User: This 73-residue minibinder is meant for a cyclic nucleotide-binding domain-containing protein from Verrucomicrobiae. How does it sit?

Target: MNEAALIEVLRASSDFSSVSERSLGELVRSGTVREPAVGTEIVSQGEPSQQLWILLSGGLDILIGGEPINQVSRPGEVVGQISAVSMTPATATVRIASASTCLCIPHRALHQLFGAYPDLAEALLRSMAKYLGKR

Starting design: PRFFDDDEDEDEDELEEIVMELYDPLRKLIRRRRRRKDRERISEFLERFSKRMKRYVERQASDEDRAAFIAIV

Expert: It has no reliably predicted placement. All structures and effects here are computed at the interface, not measured.

User: Classify the predicted effect on affinity of histidine in place of Lys54, in the binder's second helix: enhancing, neutral or detrimental?

Expert: Enhancing, so this candidate becomes the running best. His54 rests against the target's loop residues Thr88 and Pro89 and hydrogen-bonds to the proline's backbone. A compact polar ring may anchor there better than flexible lysine.

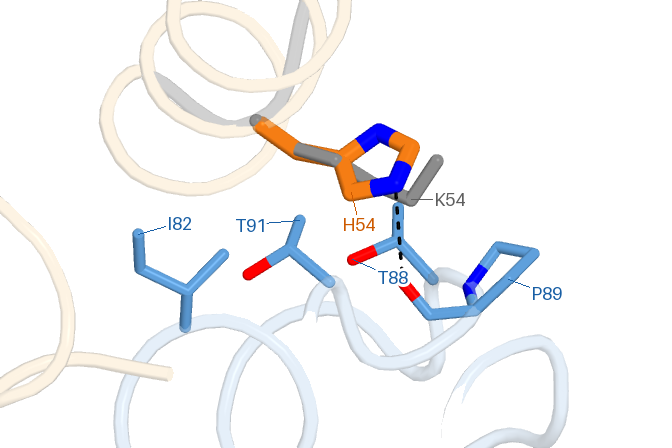
Histidine in place of Lys54 near target Thr88 and Pro89, with the old side chain gray, the new orange and the target blue. Here and below, any dashes link polar atoms that lie close in one sampled model; the text follows the consensus of the predictions, so the two can differ.

User: Binder Ile30 touches target Pro118, Ala121 and Glu122, and binder Lys51 touches target Ser86. With histidine and leucine in their respective places, is poorer binding predicted?

Expert: Yes, and the placement becomes uncertain. Histidine may be too polar for Ile30's largely nonpolar patch, though either mutation could be responsible.

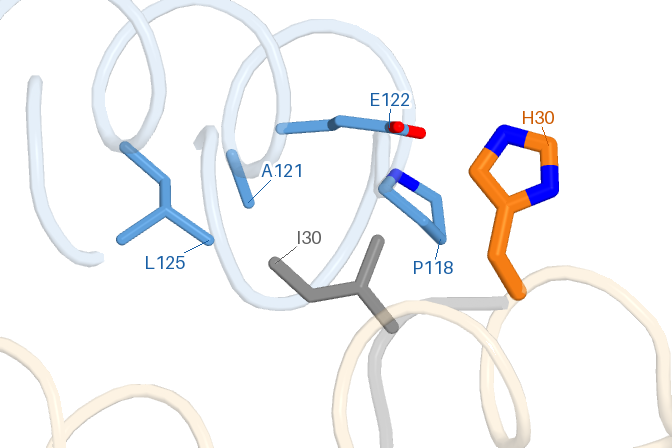
Histidine in place of Ile30, overlaid near target Pro118, Ala121 and Glu122.

User: Would valine in place of Ile72, a third-helix residue against target Gln81, Ile82 and Met128, be a step backward?

Expert: No, the prediction is more like standing still. Val72 meets target Lys130 instead, while binder Arg31 nears the like-charged target Arg126. Ile72 stays.

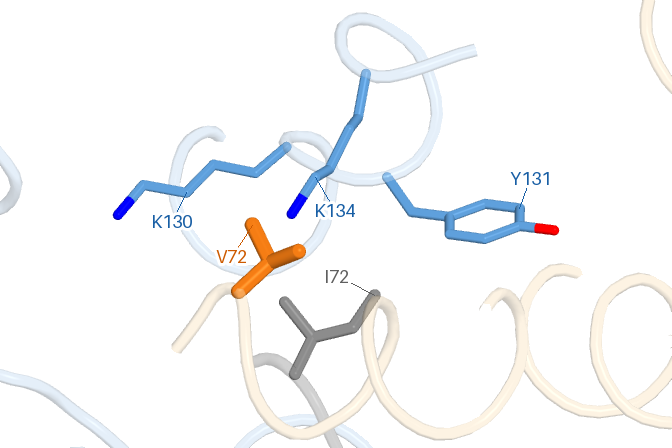
Valine in place of Ile72, overlaid near target Lys130 and Tyr131.

User: Binder Leu15 grazes target Leu132, and binder Phe49 lies on target Leu125, Met128, Ala129 and Leu132. How would you classify phenylalanine in place of Leu15 with histidine in place of Phe49?

Expert: Strongly detrimental to predicted affinity, leaving no dependable placement. Burying polar histidine against that hydrophobic helix face is a plausible cause, though not isolated.

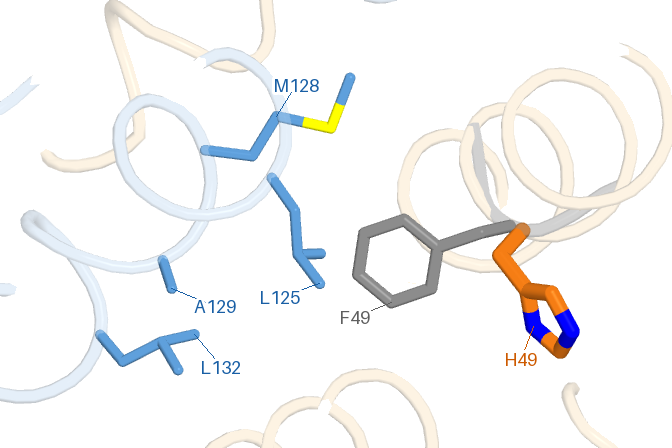
Histidine in place of Phe49 near target Leu125, Met128, Ala129 and Leu132.

User: Suppose lysine in place of Arg27, which brushes target Glu122 and Leu125, and asparagine in place of His54, on the target's Thr88–Pro89 loop. A poorer binder?

Expert: No, it is predicted to be about as good, and neither mutation is kept. Lys27 still brushes target Leu125. Asn54 touches target Ile82 and hydrogen-bonds to Thr88 and the Pro89 backbone, so a small amide can apparently stand in for histidine.

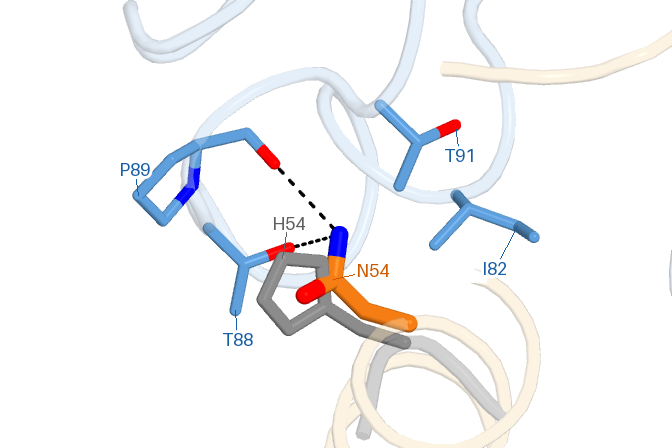
Asparagine in place of His54 near target Ile82, Thr88 and Pro89.

User: Binder Ser50 touches target Val85 and hydrogen-bonds to Ser86 and the Ile82 backbone; binder Val73 touches target Ala92. Is isoleucine in place of Ser50, with serine in place of Val73, a step backward?

Expert: Yes, predicted binding worsens and the placement is in doubt. Isoleucine may crowd the spot at 50, and serine offers less nonpolar surface at 73.

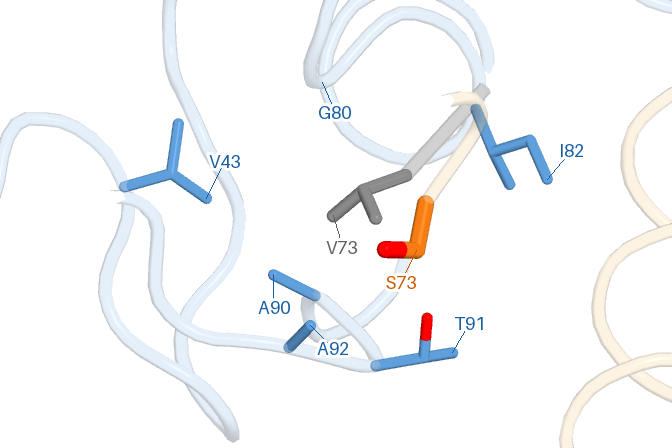
Serine in place of Val73 near target Thr91 and Ala92.

User: How would you class glutamine in place of Arg39, on target Gly115, plus methionine in place of Phe69, on target Tyr131?

Expert: Neutral in the prediction, so neither is kept. Both retain their partners, suggesting some tolerance. Binder Val19 also reaches target Leu132, and binder Arg27 forms a salt bridge with target Glu122, without net benefit.

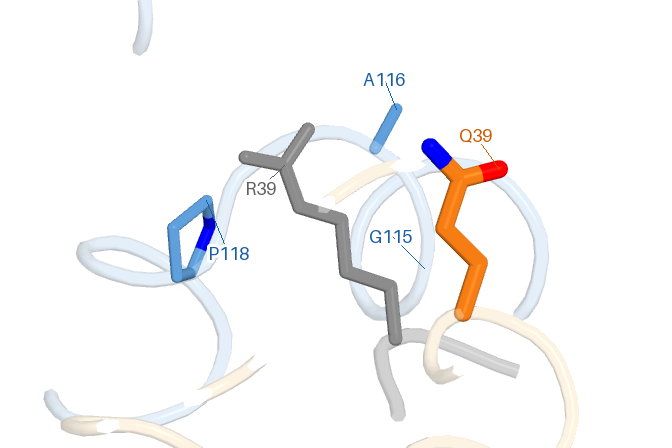
Glutamine in place of Arg39 near target Gly115.

User: With asparagine in place of Glu47, which leans on target Ser86, does the binder become poorer?

Expert: No, modelled binding is about the same. Asn47 touches that serine too, so the charge seems dispensable. Glu47 remains.

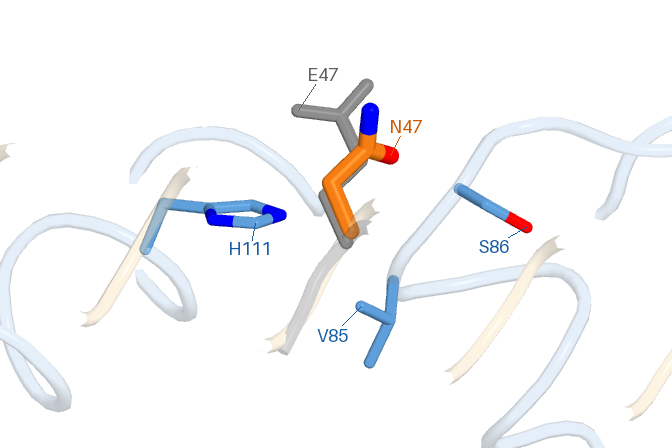
Asparagine in place of Glu47 near target Ser86.

User: Binder Arg66 contacts target Ile64, and binder Ala67 skims target Ile69 and Asn70. Would tyrosine in place of Arg66 and aspartate in place of Ala67 set things back?

Expert: No, they make a large predicted step forward and the new running best. Tyr66 covers target Ile64 and Ile69, while Asp67 has no stable partner. Binder Ile18, Val57 and Phe69 gain target Leu132, Tyr131 and Ile64 respectively. An aromatic ring probably suits these strand isoleucines, though the mutations share the credit.

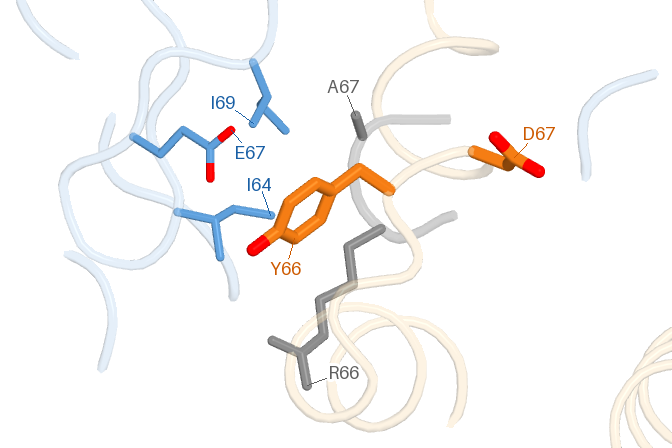
Tyrosine in place of Arg66 and aspartate in place of Ala67 near target Ile64 and Ile69.

User: Classify methionine in place of Ala61, on target Ile64, with phenylalanine in place of Val73, now lightly touching target Asn70, Gln71 and Val72.

Expert: Predicted to be detrimental. Met61 adds target Thr91, Phe73 reaches target Ala92, and binder Phe49 gains target Leu132. But binder Tyr66 loses both isoleucines, and binder Phe69 loses its backbone hydrogen bond to target Asn70. The extra bulk may push the third helix off the strands.

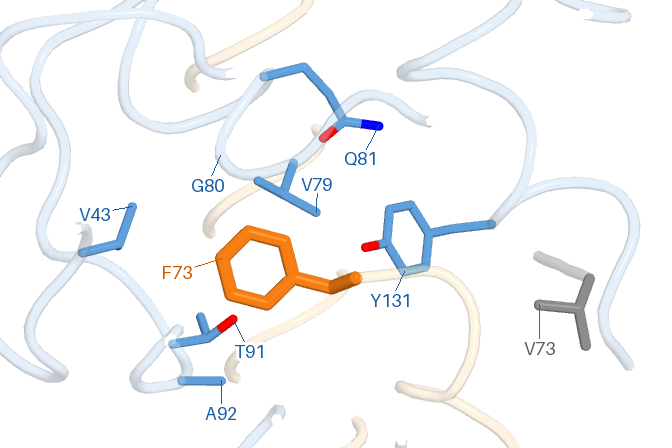
Phenylalanine in place of Val73, overlaid near target Thr91 and Ala92.

User: Suppose phenylalanine in place of His54, hydrogen-bonded to the target's Pro89 backbone, and valine in place of Ala68, against target Tyr131. Poorer?

Expert: Yes, far poorer by prediction. Phe54 touches target Thr88, Pro89 and Thr91 but cannot supply that bond. Val68 and binder Val57 lose target Tyr131, and the backbone bond to target Asn70 disappears. Lost polarity, crowding at 68, or both could explain it.

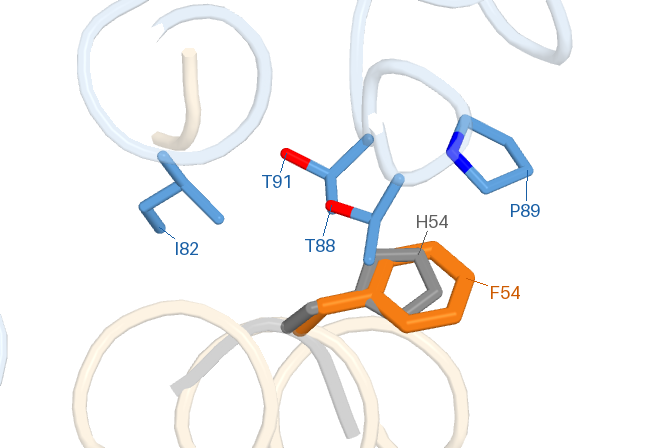
Phenylalanine in place of His54 near target Thr88, Pro89 and Thr91.

User: Is methionine in place of Leu26, a first-helix residue on target Leu125, a step backward?

Expert: Yes, predicted binding worsens sharply. Met26 keeps that partner, but the binder shifts: its Phe49 gains target Leu132 and its Phe69 loses the bond to target Asn70. Leucine's branched shape may help set the whole alignment.

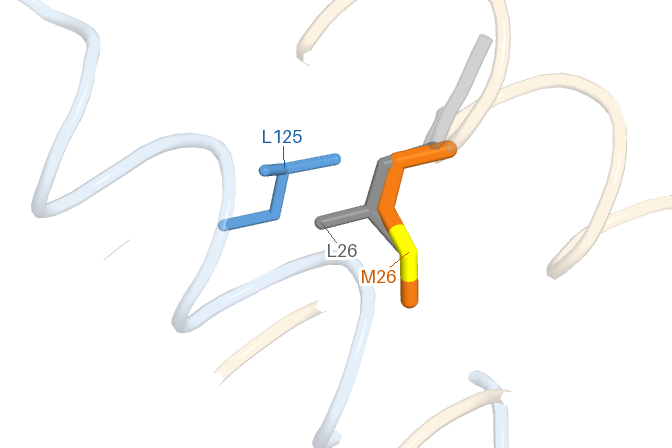
Methionine in place of Leu26 near target Leu125.

User: Binder Arg31 forms a salt bridge with target Glu122. Is proline in its place enhancing, neutral or detrimental?

Expert: Severely detrimental in the prediction, with no trustworthy placement. Proline removes the charge pairing and probably distorts the first helix.

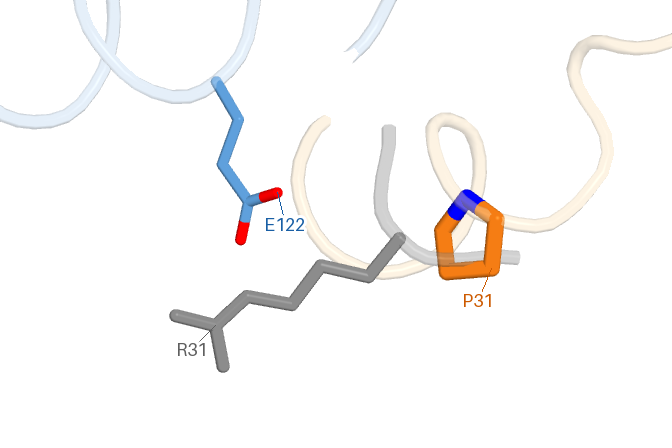
Proline in place of Arg31 near target Glu122.

User: Take phenylalanine in place of Arg39, on target Gly115, and leucine in place of Ile72, now on target Lys130 and Tyr131. Does the binder get poorer?

Expert: Yes, it is expected to be much poorer, and its position is unresolved. Glutamine and valine were tolerated at these respective sites, so shape may matter, but the contacts don't identify a cause.

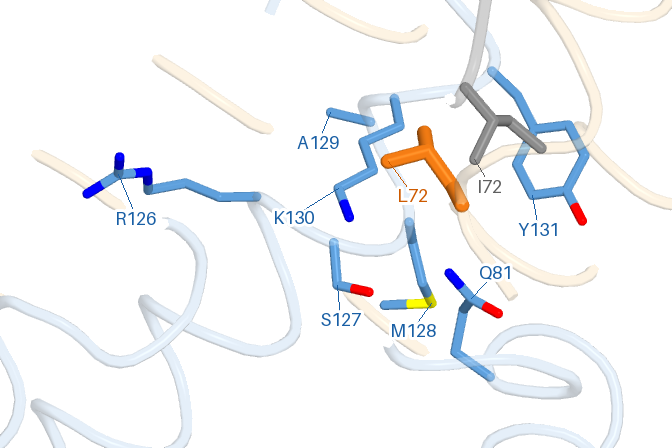
Leucine in place of Ile72, overlaid near target Lys130 and Tyr131.

User: Binder Ile42 grazes target Phe114 and Ala121. Binder Phe69 touches target Ile64, Ile69, Thr91 and Tyr131, with its backbone bonded to Asn70. Would leucine in place of Ile42 and tyrosine in place of Phe69 be a setback?

Expert: Yes, predicted binding falls steeply. Leu42 settles on target Phe114 and binder Ile70 on target Asn70, but binder Leu46 loses target Ala121. Tyr69 loses target Tyr131 and the backbone bond. Its hydroxyl may fit poorly in this mostly nonpolar site, though Leu42 could contribute.

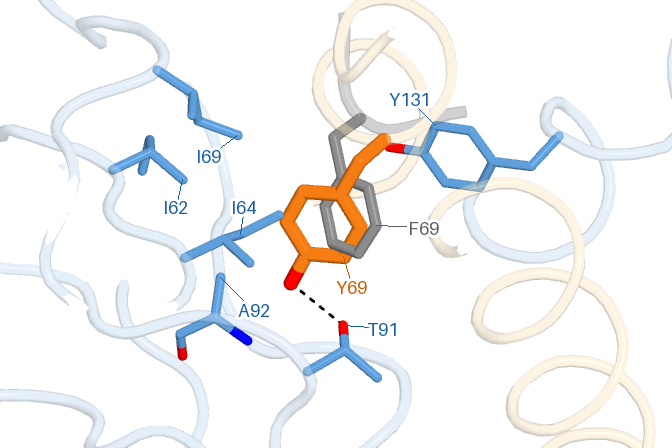
Tyrosine in place of Phe69 near target Ile64, Ile69, Thr91 and Tyr131.

User: Classify lysine in place of Ile70, which only brushes target Ile69 and Asn70.

Expert: Enhancing in the prediction, giving a new running best. Lys70 has the same faint contacts, so they don't explain the gain. Lysine may simply suit a presumably exposed position.

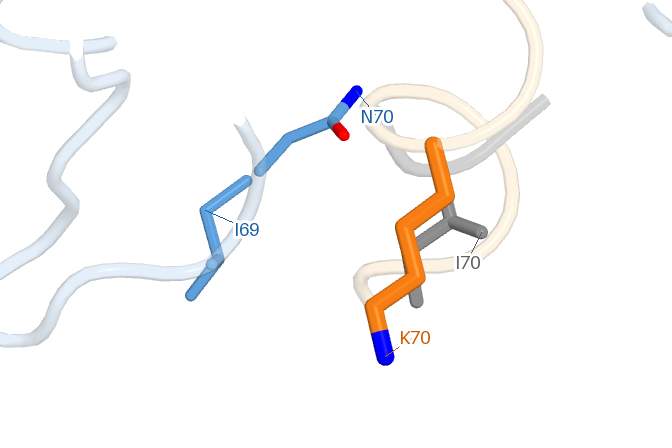
Lysine in place of Ile70 near target Ile69 and Asn70.

User: Binder Ser50 hydrogen-bonds to target Ile82 and Ser86 and touches Val85 and Met128; binder Gln60 has no regular partner. With glycine in place of Ser50 and lysine in place of Gln60, is binding poorer?

Expert: No, it is predicted to be better, and both join the running best. Gly50 only skims target Ile82, Ser86 and Met128, and Lys60 remains unpartnered. Binder Val19 gains target Arg135, while binder Lys51 and Phe69 leave target Ser86 and Ala92 respectively. Less bulk at 50 may ease the fit, consistent with the isoleucine candidate, but neither mutation is isolated.

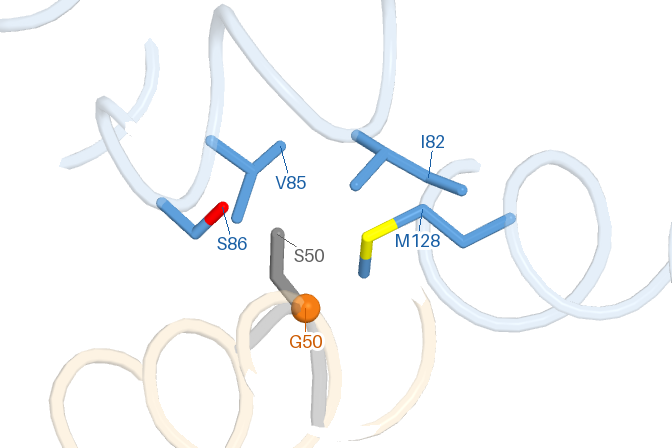
Glycine in place of Ser50 near target Ile82, Val85, Ser86 and Met128.

User: Which design is best overall?

Expert: The one carrying Gly50, His54, Lys60, Tyr66, Asp67 and Lys70, with a confidently modelled interface and far better predicted binding than the start: PRFFDDDEDEDEDELEEIVMELYDPLRKLIRRRRRRKDRERISEFLERFGKRMHRYVERKASDEDYDAFKAIV

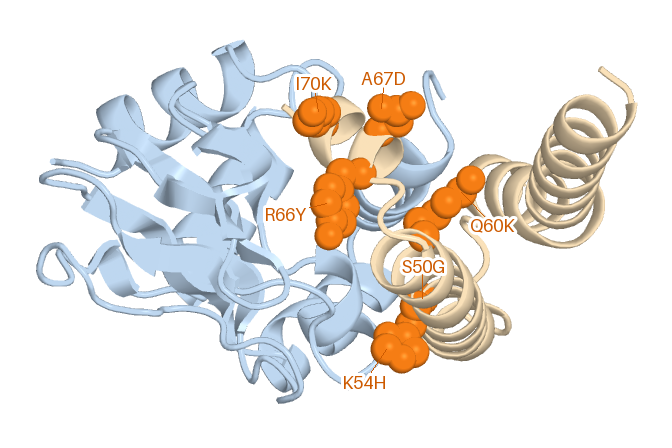
The final complex, with the target pale blue, the binder pale orange and the mutated side chains as orange spheres.

User: What does this target want from a binder?

Expert: The predictions favor hydrophobic side chains along the target helix from Ala121 to Leu132, supplied by binder Leu26, Ile30, Leu46, Phe49 and Met53, with binder Arg27 and Arg31 pairing with target Glu122. At binder position 54 they favor a compact hydrogen-bond donor for the target's Pro89 backbone. They also favor binder Tyr66 and Phe69 over target Ile64 and Ile69, with Phe69's backbone bonded to target Asn70, and lysine at binder position 70.

They disfavor methionine at binder position 26 and proline at 31. Less certainly, since these came in pairs, avoid histidine at binder positions 30 and 49, phenylalanine at 54, tyrosine at 69, and extra bulk at 50, 61, 68 and 73.